Tuning a nanobody against a Ruminococcus phage tail tube protein

The target is a phage tail tube protein from Ruminococcus, or possibly one domain of it: MTKKSYGRLILGGHDFQVKDCGMTKFYIFDNDEDIDEERDIITKTVSMEVSFEKGSFDNEEITPRLNINEFPTGKTTLSEMIGMEFEVSSIKEAFEREDTLYVFEHEPLVNYKWSIIGVEDNLVHVKISGTAITDGYSKPPKTAVFEGEFWLAH

The binder starts as this nanobody: EVQLVESGGGVVQPGRSLRLSCAASGFTFSEYNMHWVRQAPGKGLEWIGNINFRGRTYYNPSLKSLVTISRDDSTNTLYLQMNSLRAEDTAIYYCARGKWRGFSYGLPNLVYWGKGTLVTVSS

Backbone model:
Amino acid sequence: MTKKSYGRLILGGHDFQVKDCGMTKFYIFDNDEDIDEERDIITKTVSMEVSFEKGSFDNEEITPRLNINEFPTGKTTLSEMIGMEFEVSSIKEAFEREDTLYVFEHEPLVNYKWSIIGVEDNLVHVKISGTAITDGYSKPPKTAVFEGEFWLAH
Amino acid sequence: EVQLVESGGGVVQPGRSLRLSCAASGFTFSEYNMHWVRQAPGKGLEWIGNINFRGRTYYNPSLKSLVTISRDDSTNTLYLQMNSLRAEDTAIYYCARGKWRGFSYGLPNLVYWGKGTLVTVSS
């Protein structure tokens, strides 16, 4: 029997199951700016990377991978972060942040919004939605909407 | 203050091997992806590859068989092993740190650089 689902990505209507592996993780780091400024309170940043099982997209077999780099939270504990929402609304910003979805190659996201929903059994529950580039060589580039819901080790 | 100091360069004969080191300080080395880049005389920067904080490596395809990147988090040291050196490998070799403690891919977001170490392959 299938044991545990760690979530899925829906990309352009195609479903990809989260792969529970070392490349699927929620990260919490000390905020370097707080450290560099020698602040009394060192807040946290958060980021995530999510690997998926192989699946079909545009009659090709792909293995997507999502990378969302650090956001400052202004918080010191994960429980305080529940309900926070993060957004990038332009491809320029996503490119500068290296926020990417690998479909056929690493491409910057066009836009996205993600939220920390909760913590369940030591997994961080997140939701994300946005628009990804699926073919950066086309003129204009091909895109697809995506959404995901993940339970990530931390 | 982030500091990166390369060493191990010098004059070597073609066909020999050479190991470069990069001593890092001023940041939590074990959390960052680290990169090697080189610049041959009169040429632009050429990305060699990186090693992420978990030890996984990614290489410039044109150099993949010639180099090995490794790290030692206990000594805050990044290494570049180069084998079967050729005259065209003569360059200044730089180590660099990416901007992010997550995924980092290629040159555009290499923010901190060492001063470089010169490798001359004599022939």

The site mixes acidic target residues (Asp32, Glu49, Glu70, Glu98) with the packing surfaces of Met23, Tyr27 and Phe29. All three binding loops of the nanobody, CDR1 to CDR3, reach it. Numbering is sequential along each chain and follows no antibody scheme.

Every structure here is modelled, and every binding outcome is a prediction, not a measurement. Each design is made from and compared with the template, the best design so far.

Q: Binder Arg54 in CDR2 hydrogen-bonds to target Tyr27 and forms a salt bridge with Glu49. Binder Arg101 in CDR3 pairs with target Asp32 and Glu70, lies against Phe29 and bonds to the Asp30 backbone. What follows from swapping Arg54 to Lys and Arg101 to Phe?

A: Predicted affinity decreases, and no reliable pose emerges. Phenylalanine cannot form salt bridges and lysine has less reach than arginine, so either swap could be responsible.

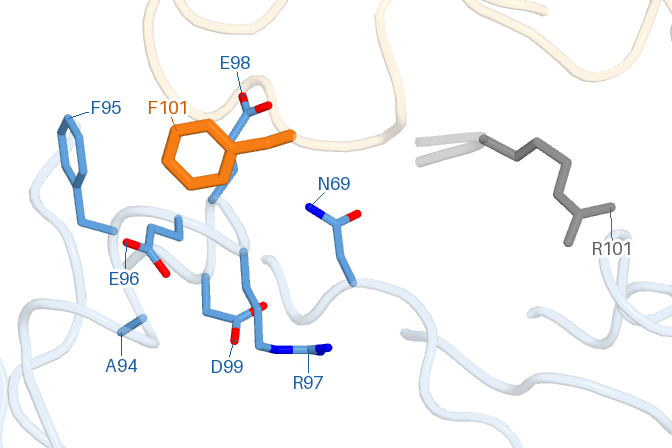
Arg101 to Phe is overlaid on the template's pose near target Asn69 and Ala94 through Asp99, with the old side chain gray, the new one orange and target residues blue. Here and below, any dashes link polar atoms that lie close in one sampled model; the text follows the consensus of the predictions, so the two can differ.

Q: In CDR3, binder Gly102 has no steady contact and Ser104 grazes target Glu98. How do Gly102 to Ser and Ser104 to Arg fare?

A: The design is predicted to bind worse, and its placement is uncertain. The sparse old contacts do not explain this, though the loop may need glycine's flexibility.

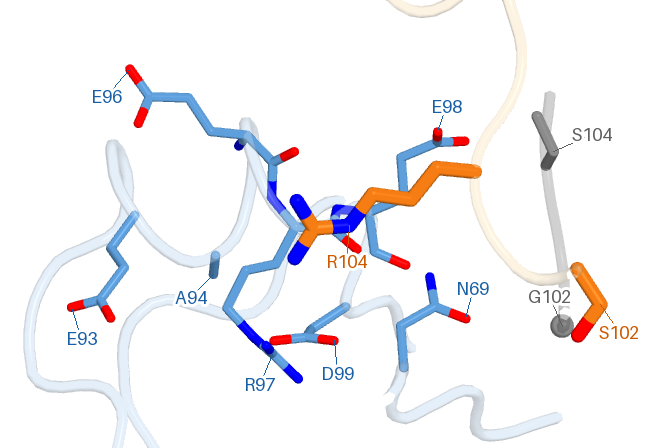
Ser104 to Arg and Gly102 to Ser are overlaid on the template's pose near target Asn69, Glu96, Arg97 and Glu98.

Q: Binder Phe53 in CDR2 rests against target Tyr27, while binder Lys99 in CDR3 just reaches target Glu96. What about Phe53 to Arg with Lys99 to Asn?

A: Predicted affinity is lower, with no dependable pose. Losing the packing between two aromatic rings is a plausible cause, but the swaps are not tested separately.

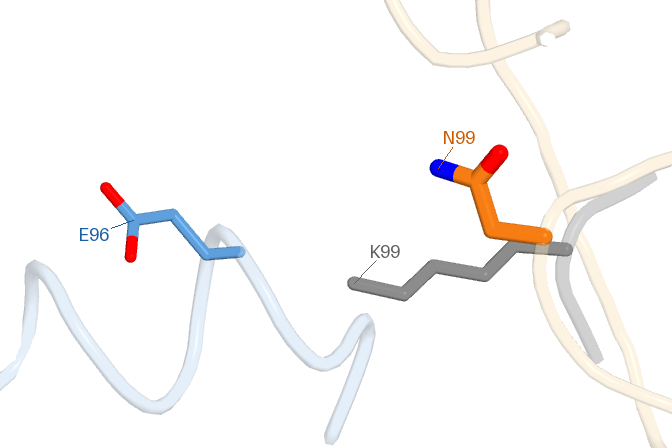
Lys99 to Asn is overlaid on the template's pose beside target Glu96.

Q: Binder Glu31 in CDR1 lies against target Phe29. What does Glu31 to Phe do?

A: Predicted affinity decreases, and the binder cannot be placed with confidence. Pairing two rings sounds attractive, but this position may suit a less bulky or more polar side chain.

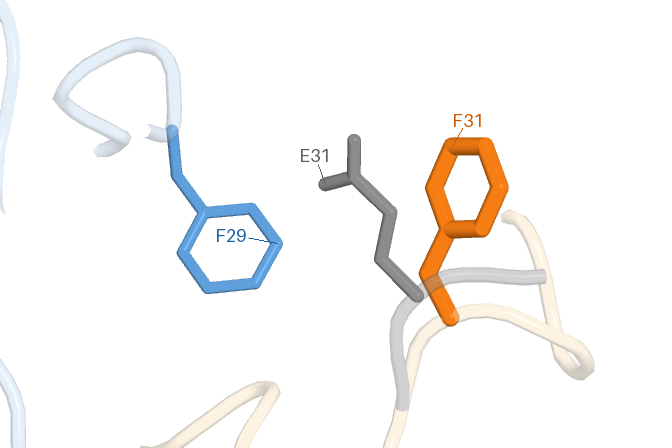
Glu31 to Phe appears beside target Phe29.

Q: Binder Arg56 in CDR2 touches target Met23, and binder Phe103 in CDR3 touches target Asn67. What comes of Arg56 to Ser and Phe103 to Tyr?

A: The design is predicted to bind far better and becomes the template. Ser56 makes no lasting contact, while Tyr103 packs against target Met23, Glu49 and Asn67. The added hydroxyl may suit this partly polar patch, and serine may leave the ring more room, but neither swap can claim the gain alone.

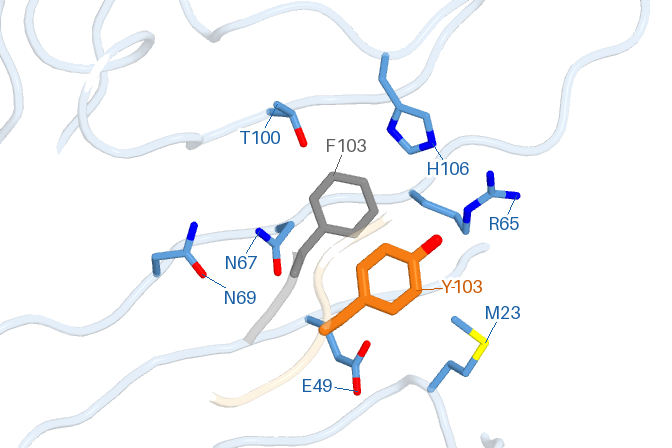
Phe103 to Tyr is shown among target residues including Met23, Glu49 and Asn67.

Q: Binder Glu31 still meets target Phe29, and binder Arg54 holds target Tyr27 and Glu49. How do Glu31 to Ile and Arg54 to Gln fare?

A: Predicted affinity is far lower, and the pose is unresolved. Neutral glutamine cannot keep the salt bridge, and a hydrophobic residue at position 31 may add to the cost.

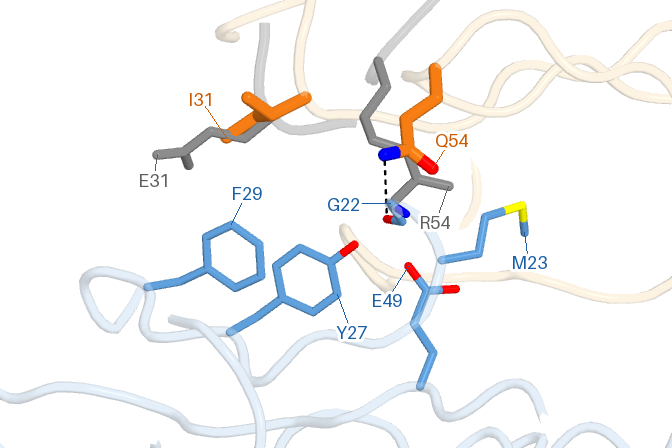
Arg54 to Gln and Glu31 to Ile appear with target Met23, Tyr27, Phe29 and Glu49.

Q: In CDR3, binder Trp100 spreads over target Asn69, Glu70, Arg97 and Glu98 and hydrogen-bonds to that arginine's backbone. Binder Tyr105 leans on target His106. What happens with Trp100 to Asn and Tyr105 to Asn?

A: The design is predicted to bind worse. Asn100 keeps the hydrogen bond but packs only against target Asn69, and binder Asn105 merely brushes target Thr100 and His106. The smaller side chains probably cover too little surface.

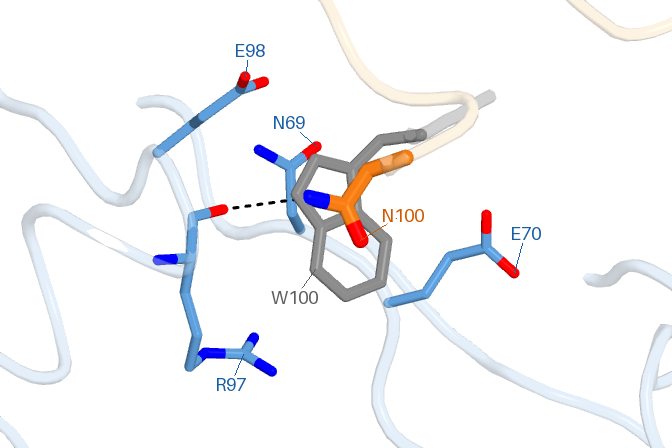
Trp100 to Asn is shown with target Asn69, Glu70, Arg97 and Glu98.

Q: Binder Arg101 links target Phe29, Asp30, Asp32 and Glu70, while binder Gly102 now skims target Tyr27 and Phe29. What do Arg101 to Asn and Gly102 to Ile do?

A: Predicted affinity decreases sharply, leaving no trustworthy pose. Asparagine lacks the charge and length that probably sustain this network, and isoleucine may crowd the loop.

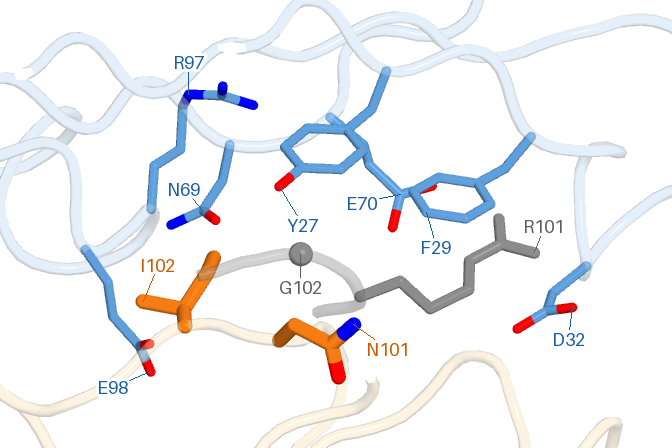
Arg101 to Asn and Gly102 to Ile are overlaid on the template's pose near target Tyr27, Phe29, Asp32 and Glu70.

Q: Binder Tyr32 in CDR1 hydrogen-bonds to target Asp32, and binder Asn109 in CDR3 bonds to and packs against target Glu98. What about Tyr32 to Asn with Asn109 to Tyr?

A: Predicted affinity is lower. The pose shifts, with Asn32 hardly reaching target Asp32 and Tyr109 finding no steady partner. Binder Arg97 gains a salt bridge to target Asp32, but binder Tyr105 leaves target His106. The new bridge apparently cannot repay the lost hydrogen bonds and packing.

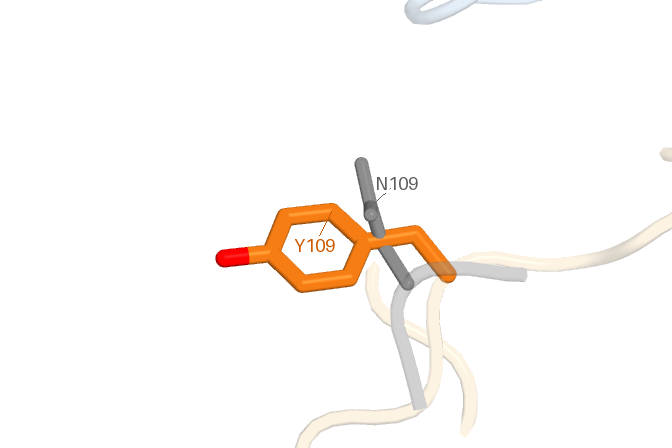
Asn109 to Tyr is shown with the old binder laid onto the new pose and no target residue near enough to draw.

Q: Binder Tyr32 bonds to target Asp32, and binder Ser104 lightly touches target Glu98. What follows from Tyr32 to Ile and Ser104 to Asp?

A: The design is predicted to bind far worse and has no clear pose. Isoleucine cannot supply tyrosine's hydrogen bond, a likely cost. Aspartate's share of the loss is unknown.

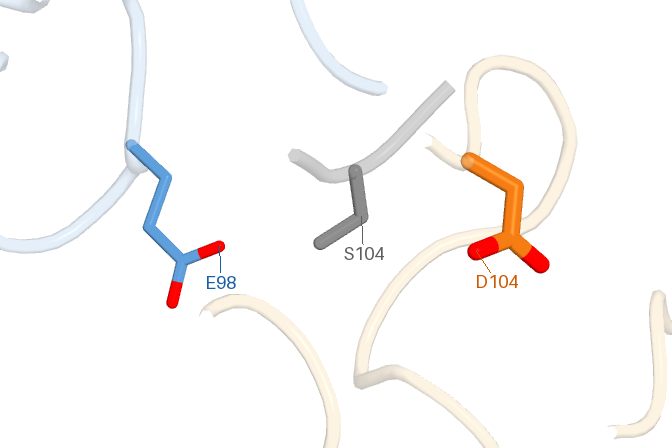
Ser104 to Asp appears beside target Glu98.

Q: Binder Trp100 covers target Asn69, Glu70, Arg97 and Glu98, and binder Tyr103 covers target Met23, Glu49 and Asn67. How do Trp100 to Gly and Tyr103 to Phe fare?

A: Predicted affinity is much lower, and the model offers no firm placement. Removing the tryptophan ring probably sacrifices broad packing and loosens the loop. The missing hydroxyl at position 103 may also matter.

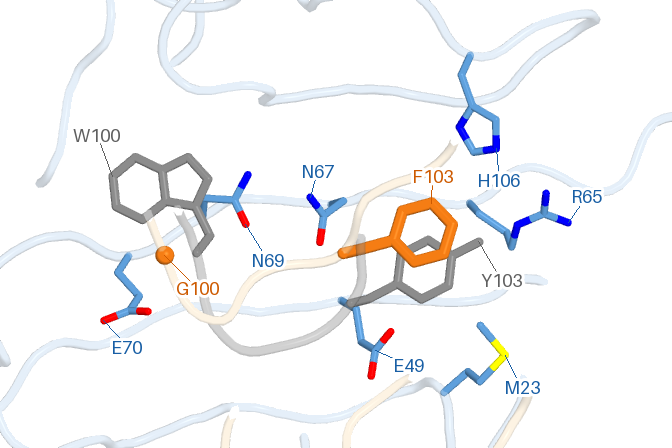
Tyr103 to Phe and Trp100 to Gly are overlaid on the template's pose near target Met23, Glu49, Asn67, Asn69 and Glu70.

Q: Binder Tyr105 rests on target His106, while binder Pro108, also in CDR3, has no steady contact. What comes of Tyr105 to Asn and Pro108 to Arg?

A: Predicted affinity increases, and this design becomes the template. Arg108 packs against target Phe95, Glu96 and Glu98 and forms a salt bridge with Glu98, which also bonds to the backbone of binder Asn105.

The pose shifts. Binder Arg54 meets target Met23, binder Arg97 pairs with target Asp32, and the backbone of binder Tyr103 bonds to target Asn69, while binder Trp100 leaves target Glu98. Arginine's fit to this acidic patch probably helps, though the two swaps arrive together.

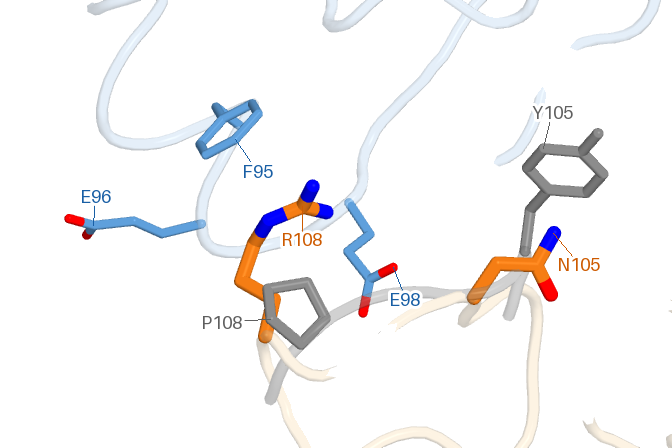
Pro108 to Arg and Tyr105 to Asn appear with target Phe95, Glu96 and Glu98, the old binder laid onto the new pose.

Q: Binder Ser104 now hydrogen-bonds to target Glu98. What does Ser104 to Glu do?

A: The design is predicted to bind better and takes over as the template. Glu104 gives up the hydrogen bond and sits near the like charge of target Glu98. That would normally be unfavorable, so the contacts do not explain the gain.

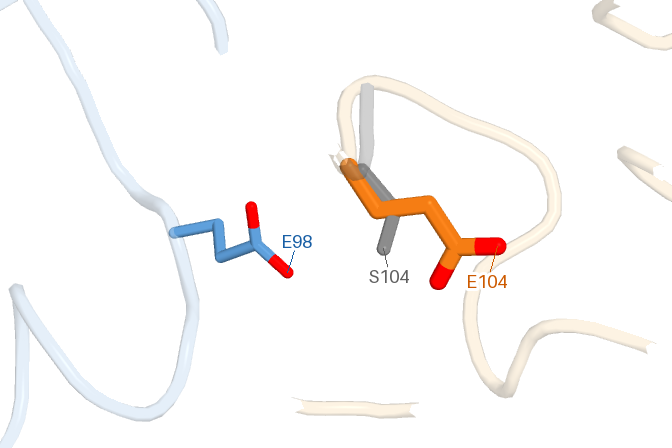
Ser104 to Glu is shown beside target Glu98.

Q: Binder Arg108 lies across target Phe95, Glu96 and Glu98, bonding to the Phe95 backbone and pairing with the charge of Glu98. What happens with Arg108 to Asp?

A: Predicted affinity decreases steeply. Asp108 bonds to target Glu98 through its backbone, but like charges replace the salt bridge. The binder moves, bringing its Trp100 and Leu107 onto target Glu98 and its Asn105 onto target His106. Binder Arg97 loses target Asp32, and binder Tyr103 loses its bond to target Asn69 and its packing with Thr100. This single swap suggests that position 108 benefits from a long, positive side chain.

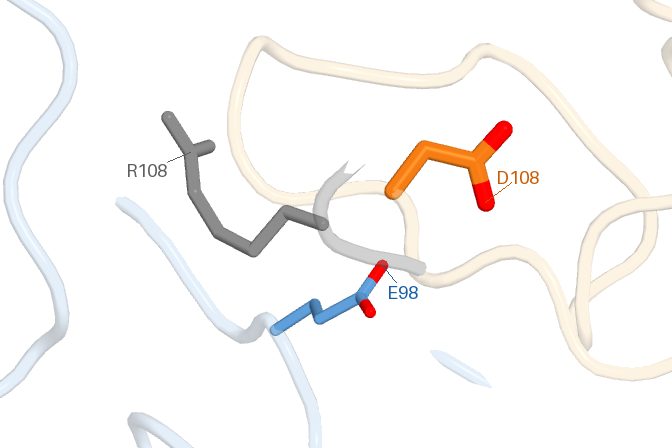
Arg108 to Asp appears beside target Glu98, the old binder laid onto the new pose.

Q: Binder Tyr112, at the end of CDR3, hydrogen-bonds to target Asp36. How does Tyr112 to Phe fare?

A: Predicted affinity is lower, and Phe112 makes no stable contact. Only the hydroxyl is removed, so its hydrogen bond is the likely difference.

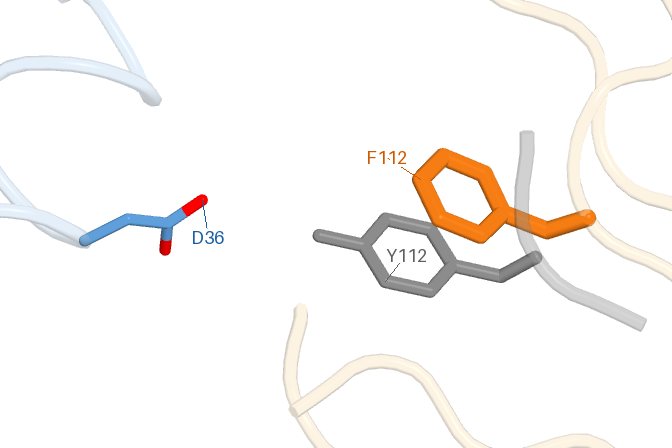
Tyr112 to Phe is shown beside target Asp36.

The best design overall carries Arg56 to Ser, Phe103 to Tyr, Ser104 to Glu, Tyr105 to Asn and Pro108 to Arg. It has a confidently modelled interface and is predicted to bind far better than the starting nanobody: EVQLVESGGGVVQPGRSLRLSCAASGFTFSEYNMHWVRQAPGKGLEWIGNINFRGSTYYNPSLKSLVTISRDDSTNTLYLQMNSLRAEDTAIYYCARGKWRGYENGLRNLVYWGKGTLVTVSS

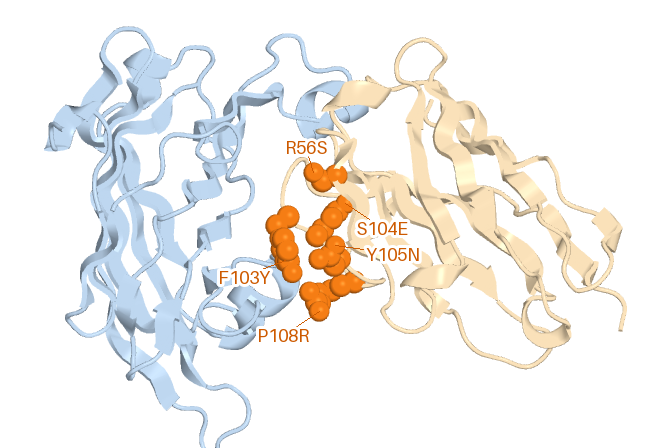
The whole final complex shows the target in pale blue and the binder in pale orange, with side chains that differ from the start as orange spheres.

Against this target, the predictions favor a binder whose CDR3 meets acidic residues with arginines and hydrogen-bond donors. Single swaps support binder Arg108 at target Glu98, the hydroxyl of binder Tyr112 at target Asp36, and glutamate over phenylalanine at binder position 31. They also favor binder Glu104 over serine once Asn105 and Arg108 are present, for no evident reason.

Paired swaps give less direct support to the binder's arginines at 54 and 101, aromatic rings at 53 and 100, and hydrogen-bonding Tyr32 and Asn109. The same holds for a flexible Gly102 and for Tyr103 together with a small Ser56. The predictions argue against reversing the charge at 108, shrinking Trp100, or removing the charges and hydroxyls that reach the target's carboxylates.